Improving an antibody against a Sphingomonas DUF6973 protein

The surface this antibody covers is a patch of helices and loops on a DUF6973 domain-containing protein from an unclassified Sphingomonas. Aromatic and aliphatic side chains lie there alongside charged ones, many of them basic.

The target sequence: MTEMENMVRRHPMETYRAWRLAEDSKAAVEERFPREERWNGPGDAYRHLRWNFAMTQSIGKEAAEAYADSHEADGGQPANEREMDLRNNRLGRAMAVDPRFQSLMPDAAAELALRKGWLHGLQR

The starting antibody Fv, with its heavy and light variable domains: VH: QVQLKESGPGILQPSQTLSLTCSFSGFSLSADFVDVSWIRQPSGKGLEWLAHINSYDNKFYNPSLKSRLKISKDTSNNQVFLKITSVDTADTATYYCVQDLPDYWGQGTSVTVSS VL: DIVLTQSPGSLAVSLGQRATISCRASESVSSSTYLFIHWYQQKPGQPPKLLIYRASNRASGIPDRFSGSGSRTDFTLTINPVEADDVATYYCQQSFDFPWTFGAGTKLEIK

Structure prediction before any mutation:
């Protein structure tokens, strides 16, 4: 049984919220980044951070980490790409519990991280 | 009570390497979201951003000086460093280190490159 | 590089009057969420001090007579009323994209 299947069975509403926030984050990237930046670029980093920030606000840091880790474990990406995604995921969760950022909207947090150069895996 | 203090050689000669140190007190460089920039200002002139290093060891450089700049940090000693190779008189300025979230500036260190 | 053009280069204002300082960016420094323009005050022999961040937010301890406004490429710092302590050089700065850049500065003097 996959990690995601176990999560759906134990916590169906948290899983639904995590999925909805993933879709919102994909939509946010489509609105803000050209197509060539959405895959393995600034848009992808933005999406991972935004998702984890929003999940932490909605279902808490521990649940957000579990869903993000399950997504990366199931993705089949090369190890270096998965490492960058995990770093951006952790960054989003860290921002969401920091008093300086925790009340921001998810897009505001992701934009701030982009402009501060905090996102991992960006080509310059 | 966050304080930043720059230190440097004061005076050096053309072609030498300028080494600057920023020492922090009242805060730890190991904390999340502690970002540091170096900014310089020639006497009577404007401000020029040089380099930036963040908590995640990402580094950014002013492209007009990029080949000459190296920023680094020593988290255990709470210090950030900037090196500028092959200096000339155009590098004469006051050099500031800045933590930009929240916004704290050092008092600056004066550097003169004399012929 | 995003070029910031400040105007005027210098400004003389009577005590109690309004001072207006303009900053124009060579390309937009706005996202859908934020404006990435900041304003600094610098007095001789001192480091710059942050006045306004993200176009319109006063930094901690900055009096209400300092305000900022603008969008996209056109930004304004307003000092109203001007007091003697406001004699300084004012810089705009963008943090939208690396390299971060500053305007050339505007010197404020009292008539």
């Amino acid at each position: 049984m996959t990690e995601m299947e176990n999560m759906v069975r134990r916590h169906p509403m948290e899983t639904y919220r995590a999925w909805r926030l993933a879709e919102d984050s994909k939509a946010a990237v489509e609105e803000r980044f050209p197509r060539e930046e959405r895959w393995n670029g600034p848009g992808d980093a933005y999406r991972h951070l935004r998702w984890n920030f929003a999940m932490t606000q909605s279902i808490g840091k521990e649940a957000a980490e579990a869903y993000a880790d399950s997504h990366e474990a199931d993705g089949g990406q090369p190890a270096n790409e998965r490492e960058m995604d995990l770093r951006n995921n952790r960054l989003g969760r860290a921002m969401a519990v920091d008093p300086r950022f925790q009340s921001l909207m998810p897009d505001a947090a992701a934009e701030l991280a982009l402009r501060k150069g905090w996102l991992h895996g960006l080509q310059r | 009570q966050v304080q930043l203090k720059e230190s440097g050689p004061g005076i050096l000669q053309p072609s030498q390497t300028l080494s600057l140190t920023c020492s922090f007190s009242g805060f730890s460089l190991s904390a999340d979201f502690v970002d540091v920039s170096w900014i310089r200002q020639p006497s009577g002139k404007g401000l020029e951003w040089l380099a930036h290093i963040n908590s995640y060891d990402n580094k950014f450089y002013n492209p007009s000086l990029k080949s000459r700049l190296k920023i680094s940090k020593d988290t255990s000693n709470n210090q950030v460093f900037l090196k500028i190779t092959s200096v000339d008189t155009a590098d004469t300025a006051t050099y500031y280190c800045v933590q930009d979230l929240p916004d704290y500036w050092g008092q600056g260190t004066s550097v003169t490159v004399s012929s | 590089d995003i070029v910031l053009t400040q105007s005027p280069g210098s400004l003389a204002v009577s005590l109690g009057q309004r001072a207006t300082i303009s900053c124009r960016a060579s390309e937009s420094v706005s996202s859908s969420t934020y404006l990435f323009i900041h304003w600094y005050q610098q007095k001789p022999g001192q480091p710059p001090k942050l006045l306004i961040y993200r176009a319109s937010n006063r930094a901690s301890g900055i009096p209400d007579r300092f305000s900022g406004s603008g969008s996209r490429t056109d930004f304004t710092l307003t000092i109203n009323p001007v007091e003697a302590d406001d004699v300084a050089t004012y810089y705009c700065q963008q943090s939208f994209d690396f390299p971060w850049t500053f305007g050339a500065g505007t010197k404020l003097e009292i008539k």

Residues are numbered sequentially along each chain, not by an antibody scheme. Antibody residues are marked heavy-chain or light-chain, and all others belong to the target. Every structure and every effect on binding here is computed rather than measured. Each round modifies the current lead, which at first is the starting design.

1. We begin with heavy-chain Phe33 to Val and heavy-chain Asp100 to Lys. The phenylalanine, in CDR-H1, rests on a hydrophobic patch of target Leu91, Ala94, Met95, Phe101 and Trp118, while the aspartate, in CDR-H3, forms a salt bridge with Lys116. The binder bearing both substitutions is predicted to underperform the current lead by a wide margin. It has no reliable modelled pose. Valine probably covers less of the patch, and lysine would face a like charge, but we cannot separate these effects.

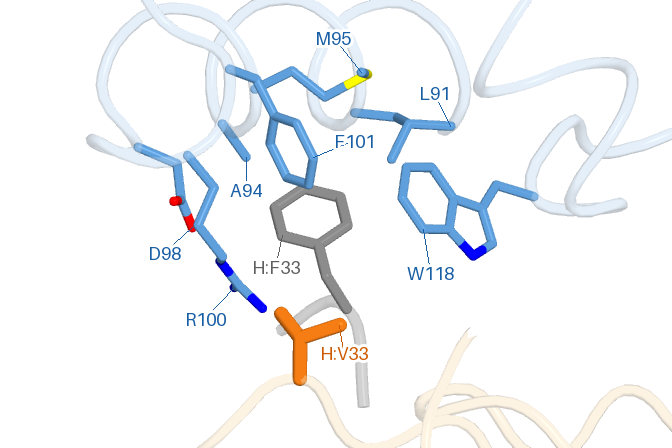
Heavy-chain Phe33 to Val, overlaid on the earlier pose near target Leu91, Met95, Phe101 and Trp118, with the old side chain gray, the new one orange and target residues blue. Here and below, any dashes link polar atoms that lie close in one sampled model; only those that persist from model to model count as bonds in the text.

2. Consider heavy-chain Asp100 to Glu, at the salt bridge to target Lys116, and light-chain Ser31 to Gly, where CDR-L1 lies against Glu111. The pair greatly improves predicted binding and becomes the current lead. Glutamate keeps the bridge, glycine only grazes Glu111, and light-chain Ser32 and Tyr34 gain backbone hydrogen bonds to Glu111. The longer acid may reach its partner more comfortably, or glycine may let its loop settle against the helix.

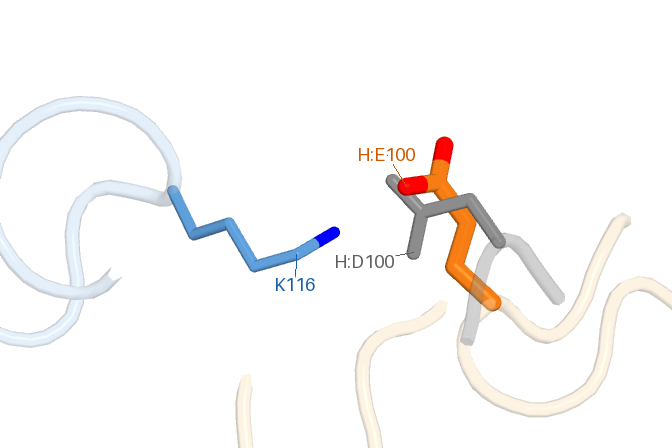
Heavy-chain Asp100 to Glu beside target Lys116.

3. Next come light-chain Thr33 to Gly and light-chain Trp100 to Tyr. The threonine touches target Ala108 and makes a backbone hydrogen bond to Glu111, while the tryptophan, in CDR-L3, brushes Arg115 and Lys116. Against the target, this variant is predicted to perform better than the current lead, and both substitutions carry forward. Glycine has no stable contact and tyrosine only skims Lys116. Elsewhere, heavy-chain Asp32 gains a salt bridge to Arg90, while heavy-chain Leu101 loses some packing. The benefit may therefore come from a shift in how the antibody sits.

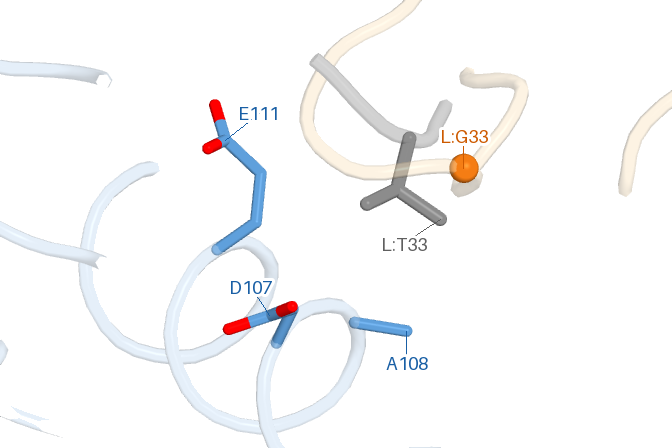
Light-chain Thr33 to Gly near target Asp107, Ala108 and Glu111.

4. Heavy-chain Phe33 to Pro replaces the ring on the hydrophobic patch, at a residue that now also makes a backbone hydrogen bond to target Arg100. The binder bearing proline is predicted to fall far short of the current lead, and no dependable pose emerges. This single substitution shows that the position is sensitive, although proline may distort the loop as well as remove the aromatic packing.

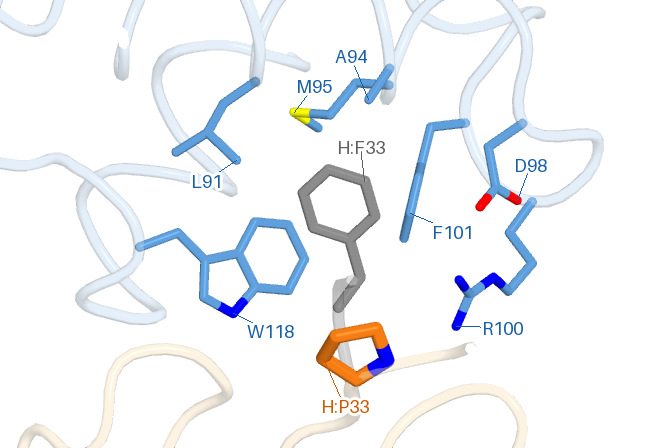
Heavy-chain Phe33 to Pro, overlaid on the earlier pose near target Met95, Arg100, Phe101 and Trp118.

5. Consider light-chain Tyr34 to His with light-chain Phe98 to Thr. The tyrosine lies across target Leu104, Ala108 and Leu112, and the phenylalanine just reaches Arg115. Together the substitutions sharply worsen predicted binding. Histidine retains only Ala108, threonine makes no lasting contact, and heavy-chain Asp35 loses packing against Lys116 and Trp118. A smaller, more polar ring plausibly suits the leucines poorly, though either change could contribute.

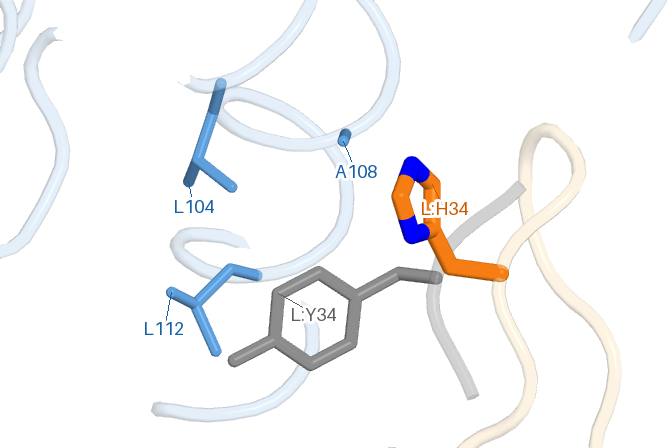
Light-chain Tyr34 to His beside target Leu104, Ala108 and Leu112.

6. This round pairs heavy-chain Asn58 to Thr with light-chain Phe96 to Asp. The asparagine, in CDR-H2, hydrogen-bonds to the backbone of target Gly117, and the phenylalanine leans on Arg115. The variant is predicted to perform on par with the current lead, which stays in place. Threonine preserves the hydrogen bond and aspartate forms a salt bridge with Arg115, but heavy-chain Asp35 loses its bridge to Lys116. Gains and losses may simply cancel.

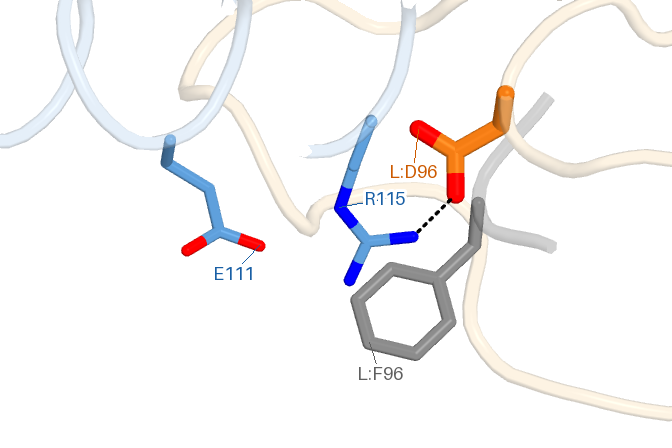
Light-chain Phe96 to Asp near target Glu111 and Arg115.

7. Now take heavy-chain Phe33 to Asn, on the hydrophobic patch, and heavy-chain Asn54 to Leu. The original asparagine touches target Trp118 and hydrogen-bonds to the backbone of Lys116 and Gly117. The binder bearing this pair is expected to underperform the current lead severely. Its placement is uncertain, but chemistry suggests a mismatch at each site: an amide faces a greasy surface, and a leucine side chain cannot make hydrogen bonds.

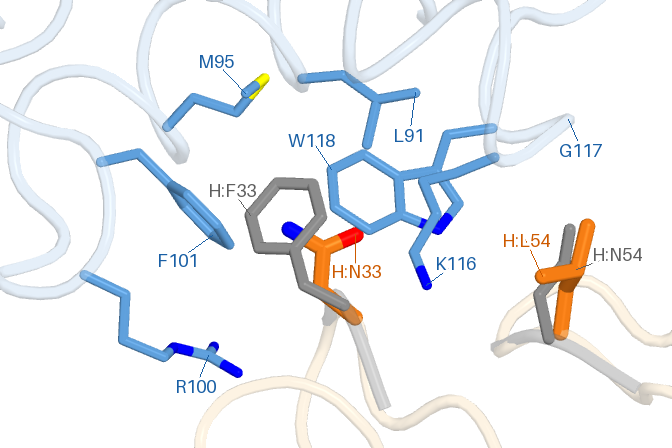
Heavy-chain Phe33 to Asn and Asn54 to Leu, overlaid on the earlier pose near target Phe101, Lys116, Gly117 and Trp118.

8. Consider light-chain Phe36 to Leu with light-chain Tyr100 to Trp. The phenylalanine spans target Glu111, Leu112 and Arg115, while the tyrosine lightly touches Lys116. This combination makes predicted binding much worse. Leucine holds only Arg115, tryptophan stays marginal, and heavy-chain Asp32 and Phe33 lose backbone hydrogen bonds to Arg100. Reduced packing may be responsible, or restoring tryptophan may undo part of the shift in round 3.

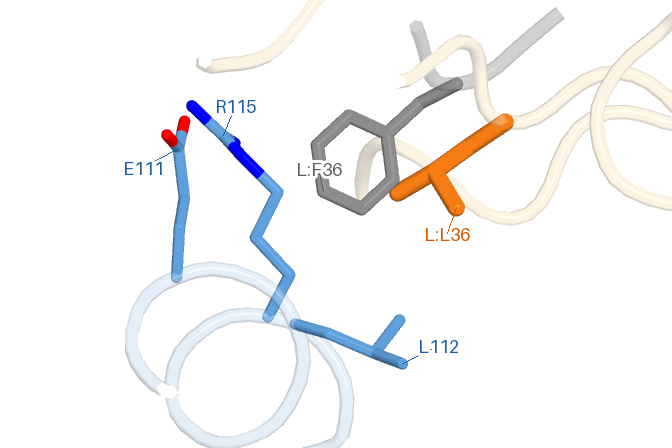
Light-chain Phe36 to Leu beside target Glu111, Leu112 and Arg115.

9. Heavy-chain Phe33 to Thr comes with light-chain Ser32 to Arg. The phenylalanine covers the hydrophobic patch, while the serine hydrogen-bonds to target Arg32, Tyr46 and Glu111 and sits against Asp107. The variant is predicted to perform far worse than the current lead and cannot be placed with confidence. Threonine is probably too small for the patch, and arginine may crowd the serine's polar niche while repelling target Arg32.

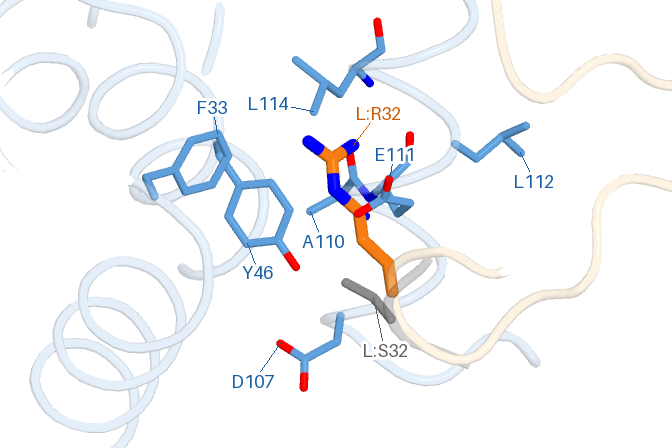
Light-chain Ser32 to Arg, overlaid on the earlier pose near target Tyr46, Asp107 and Glu111.

10. Light-chain Phe36 to Met and light-chain Phe96 to Asp replace rings that both contact target Arg115, the former also meeting Glu111 and Leu112. The binder bearing them is predicted to perform like the current lead and is not kept. Methionine only grazes Lys116, and aspartate only grazes Arg115. Light-chain Ser32 gains packing on Leu112 and light-chain Ser95 a backbone hydrogen bond to Lys116, which may compensate. Losing the ring of light-chain Phe36 thus seems an incomplete explanation for round 8.

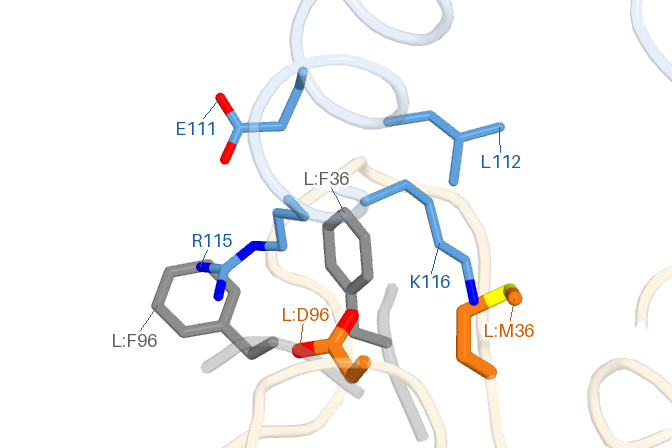
Light-chain Phe36 to Met and Phe96 to Asp near target Glu111, Leu112, Arg115 and Lys116.

11. Consider heavy-chain Phe33 to Tyr, on the hydrophobic patch, with light-chain Ser32 to Asn, in the niche by target Arg32, Tyr46 and Glu111. These conservative substitutions greatly worsen predicted binding and leave no trustworthy pose. The patch may have no room for a hydroxyl, or the niche no room for an amide. Chemical similarity does not guarantee a fit.

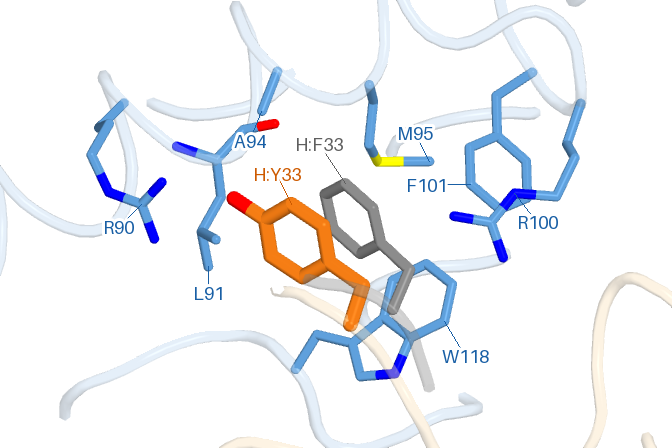
Heavy-chain Phe33 to Tyr, overlaid on the earlier pose near target Leu91, Ala94, Met95, Phe101 and Trp118.

12. Next are heavy-chain Asp35 to Phe and heavy-chain Leu101 to Pro. The aspartate forms a salt bridge with target Lys116 and a hydrogen bond with Trp118. The leucine touches Phe101 and Leu112 and makes a backbone hydrogen bond to Arg100. Against the target, the variant is predicted to perform far worse than the current lead, with no clear binding pose. Phenylalanine cannot reproduce the acid's polar bonds and proline lacks a backbone NH, so either could be responsible.

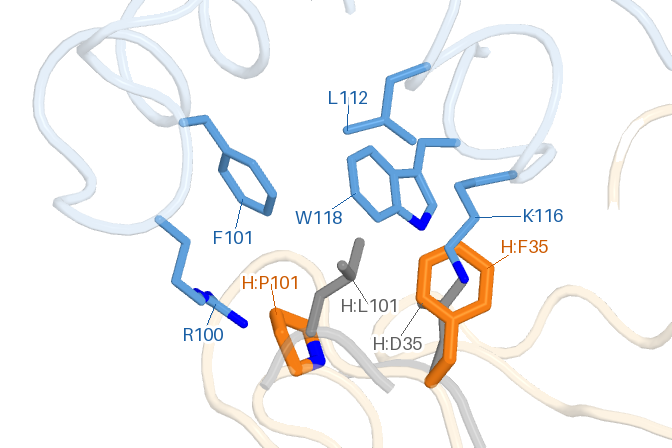
Heavy-chain Leu101 to Pro and Asp35 to Phe, overlaid on the earlier pose near target Arg100, Phe101, Lys116 and Trp118.

13. Heavy-chain Leu101 to Ile alters the residue contacting target Arg100, Phe101 and Leu112, and light-chain Tyr100 to Ile alters a glancing contact with Lys116. The binder bearing both is predicted to roughly match the current lead, which is retained. The heavy-chain isoleucine keeps the backbone bond and packing and also leans on Arg100, while the light-chain one has no persistent contact. Both sites appear to tolerate this aliphatic side chain.

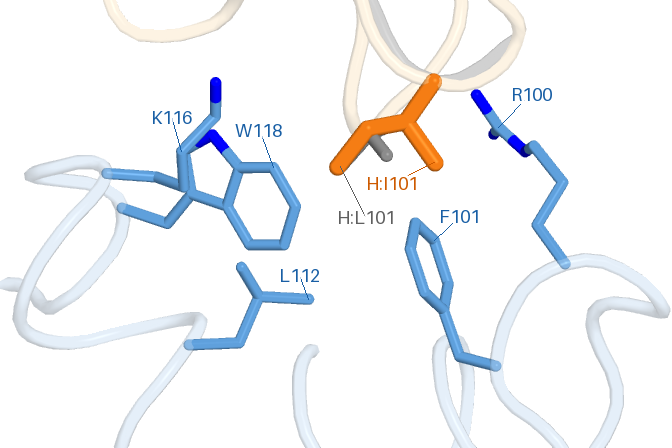
Heavy-chain Leu101 to Ile beside target Arg100, Phe101 and Leu112.

14. Consider light-chain Ser95 to Tyr, at a CDR-L3 position that scarcely reaches target Arg115. This substitution improves predicted binding and joins the current lead. Tyrosine makes only slight contact with Leu112, while hydrogen bonds from heavy-chain Asp32 to Arg100 and from light-chain Ser32 to Tyr46 disappear. The gain belongs to this substitution alone, but the contacts do not explain it.

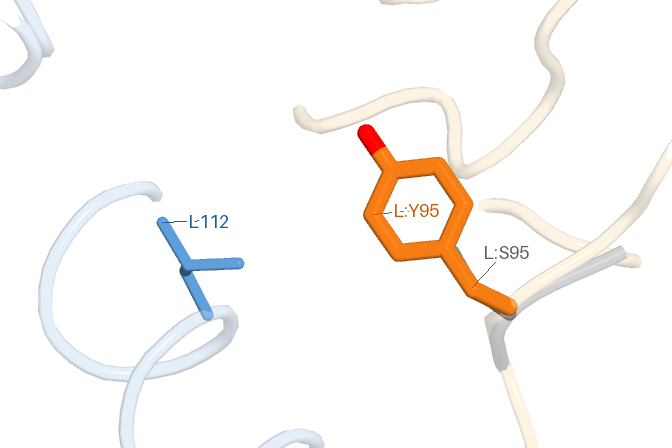
Light-chain Ser95 to Tyr beside target Leu112.

15. Heavy-chain Asp32 to Glu lengthens the CDR-H1 acid paired with target Arg90. The variant is predicted to perform on par with the current lead and is not carried forward. Glutamate keeps the salt bridge and regains the backbone hydrogen bond to Arg100, suggesting that either acid serves here.

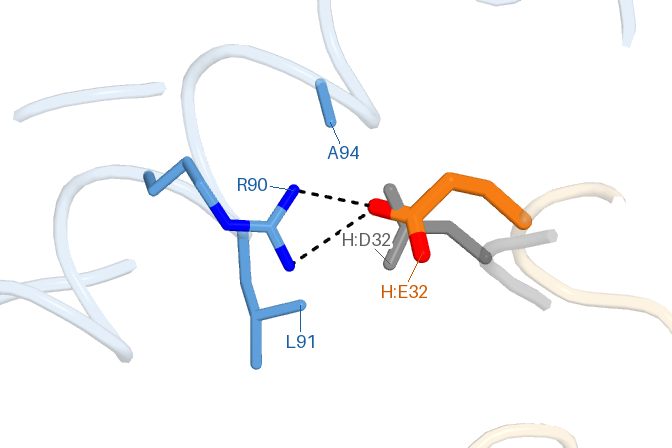
Heavy-chain Asp32 to Glu near target Arg90, Leu91 and Ala94.

16. Now take heavy-chain Asp35 to Tyr with heavy-chain Asn54 to Asp. The original aspartate bonds to target Lys116 and Trp118, and the asparagine to the backbone of Lys116 and Gly117. The binder bearing these substitutions is predicted to trail the current lead badly, and its pose is too uncertain to assign contacts. Tyrosine replaces a charge with bulk, and aspartate lacks the amide's hydrogen-bond donor, so either may disrupt this polar network.

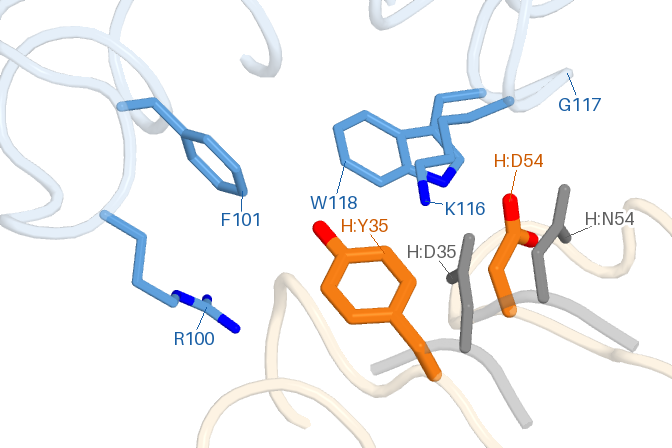
Heavy-chain Asp35 to Tyr and Asn54 to Asp near target Lys116, Gly117 and Trp118.

The best design overall is the lead from round 14. It carries heavy-chain Asp100 to Glu together with light-chain Ser31 to Gly, Thr33 to Gly, Ser95 to Tyr and Trp100 to Tyr. Its interface is modelled with confidence, and its predicted binding is far better than that of the starting design.

The final sequence: VH: QVQLKESGPGILQPSQTLSLTCSFSGFSLSADFVDVSWIRQPSGKGLEWLAHINSYDNKFYNPSLKSRLKISKDTSNNQVFLKITSVDTADTATYYCVQELPDYWGQGTSVTVSS VL: DIVLTQSPGSLAVSLGQRATISCRASESVSGSGYLFIHWYQQKPGQPPKLLIYRASNRASGIPDRFSGSGSRTDFTLTINPVEADDVATYYCQQYFDFPYTFGAGTKLEIK

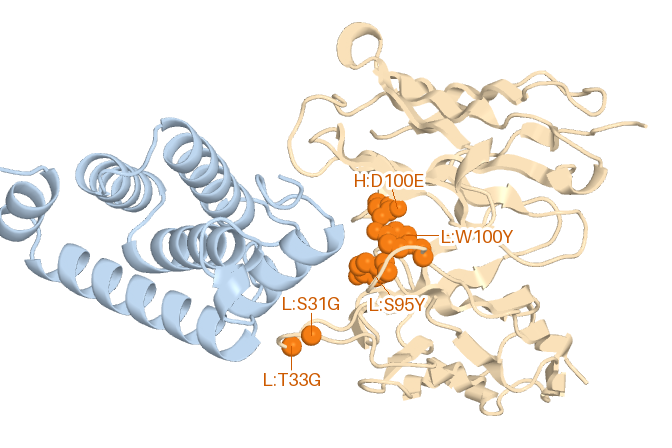
The whole final complex, with the target pale blue, the binder pale orange and side chains that differ from the start as orange spheres.

What does this target want from a binder? The predictions favor phenylalanine at heavy-chain position 33, on the patch around target Met95, Phe101 and Trp118, with leucine or isoleucine at heavy-chain position 101. Around this core they favor matched polar groups: heavy-chain Asp35 and Glu100 for target Lys116, either acid at heavy-chain position 32 for Arg90, and heavy-chain Asn54 for the backbone of Lys116 and Gly117.

On the light chain, the favored arrangement has a small polar Ser32 between glycines, with light-chain Tyr34 covering target Leu104, Ala108 and Leu112. Tyrosine is preferred to serine at light-chain position 95. Light-chain positions 36, 96 and 100 accept some alternatives, though the best design keeps phenylalanine at the first two and tyrosine at the third.

The predictions argue against replacing heavy-chain Phe33, although only proline is tested there alone. On the weaker evidence of paired substitutions, they also disfavor aromatic rings at heavy-chain position 35, proline at heavy-chain position 101, loss of the heavy-chain Asn54 amide, larger side chains at light-chain position 32 and histidine at light-chain position 34.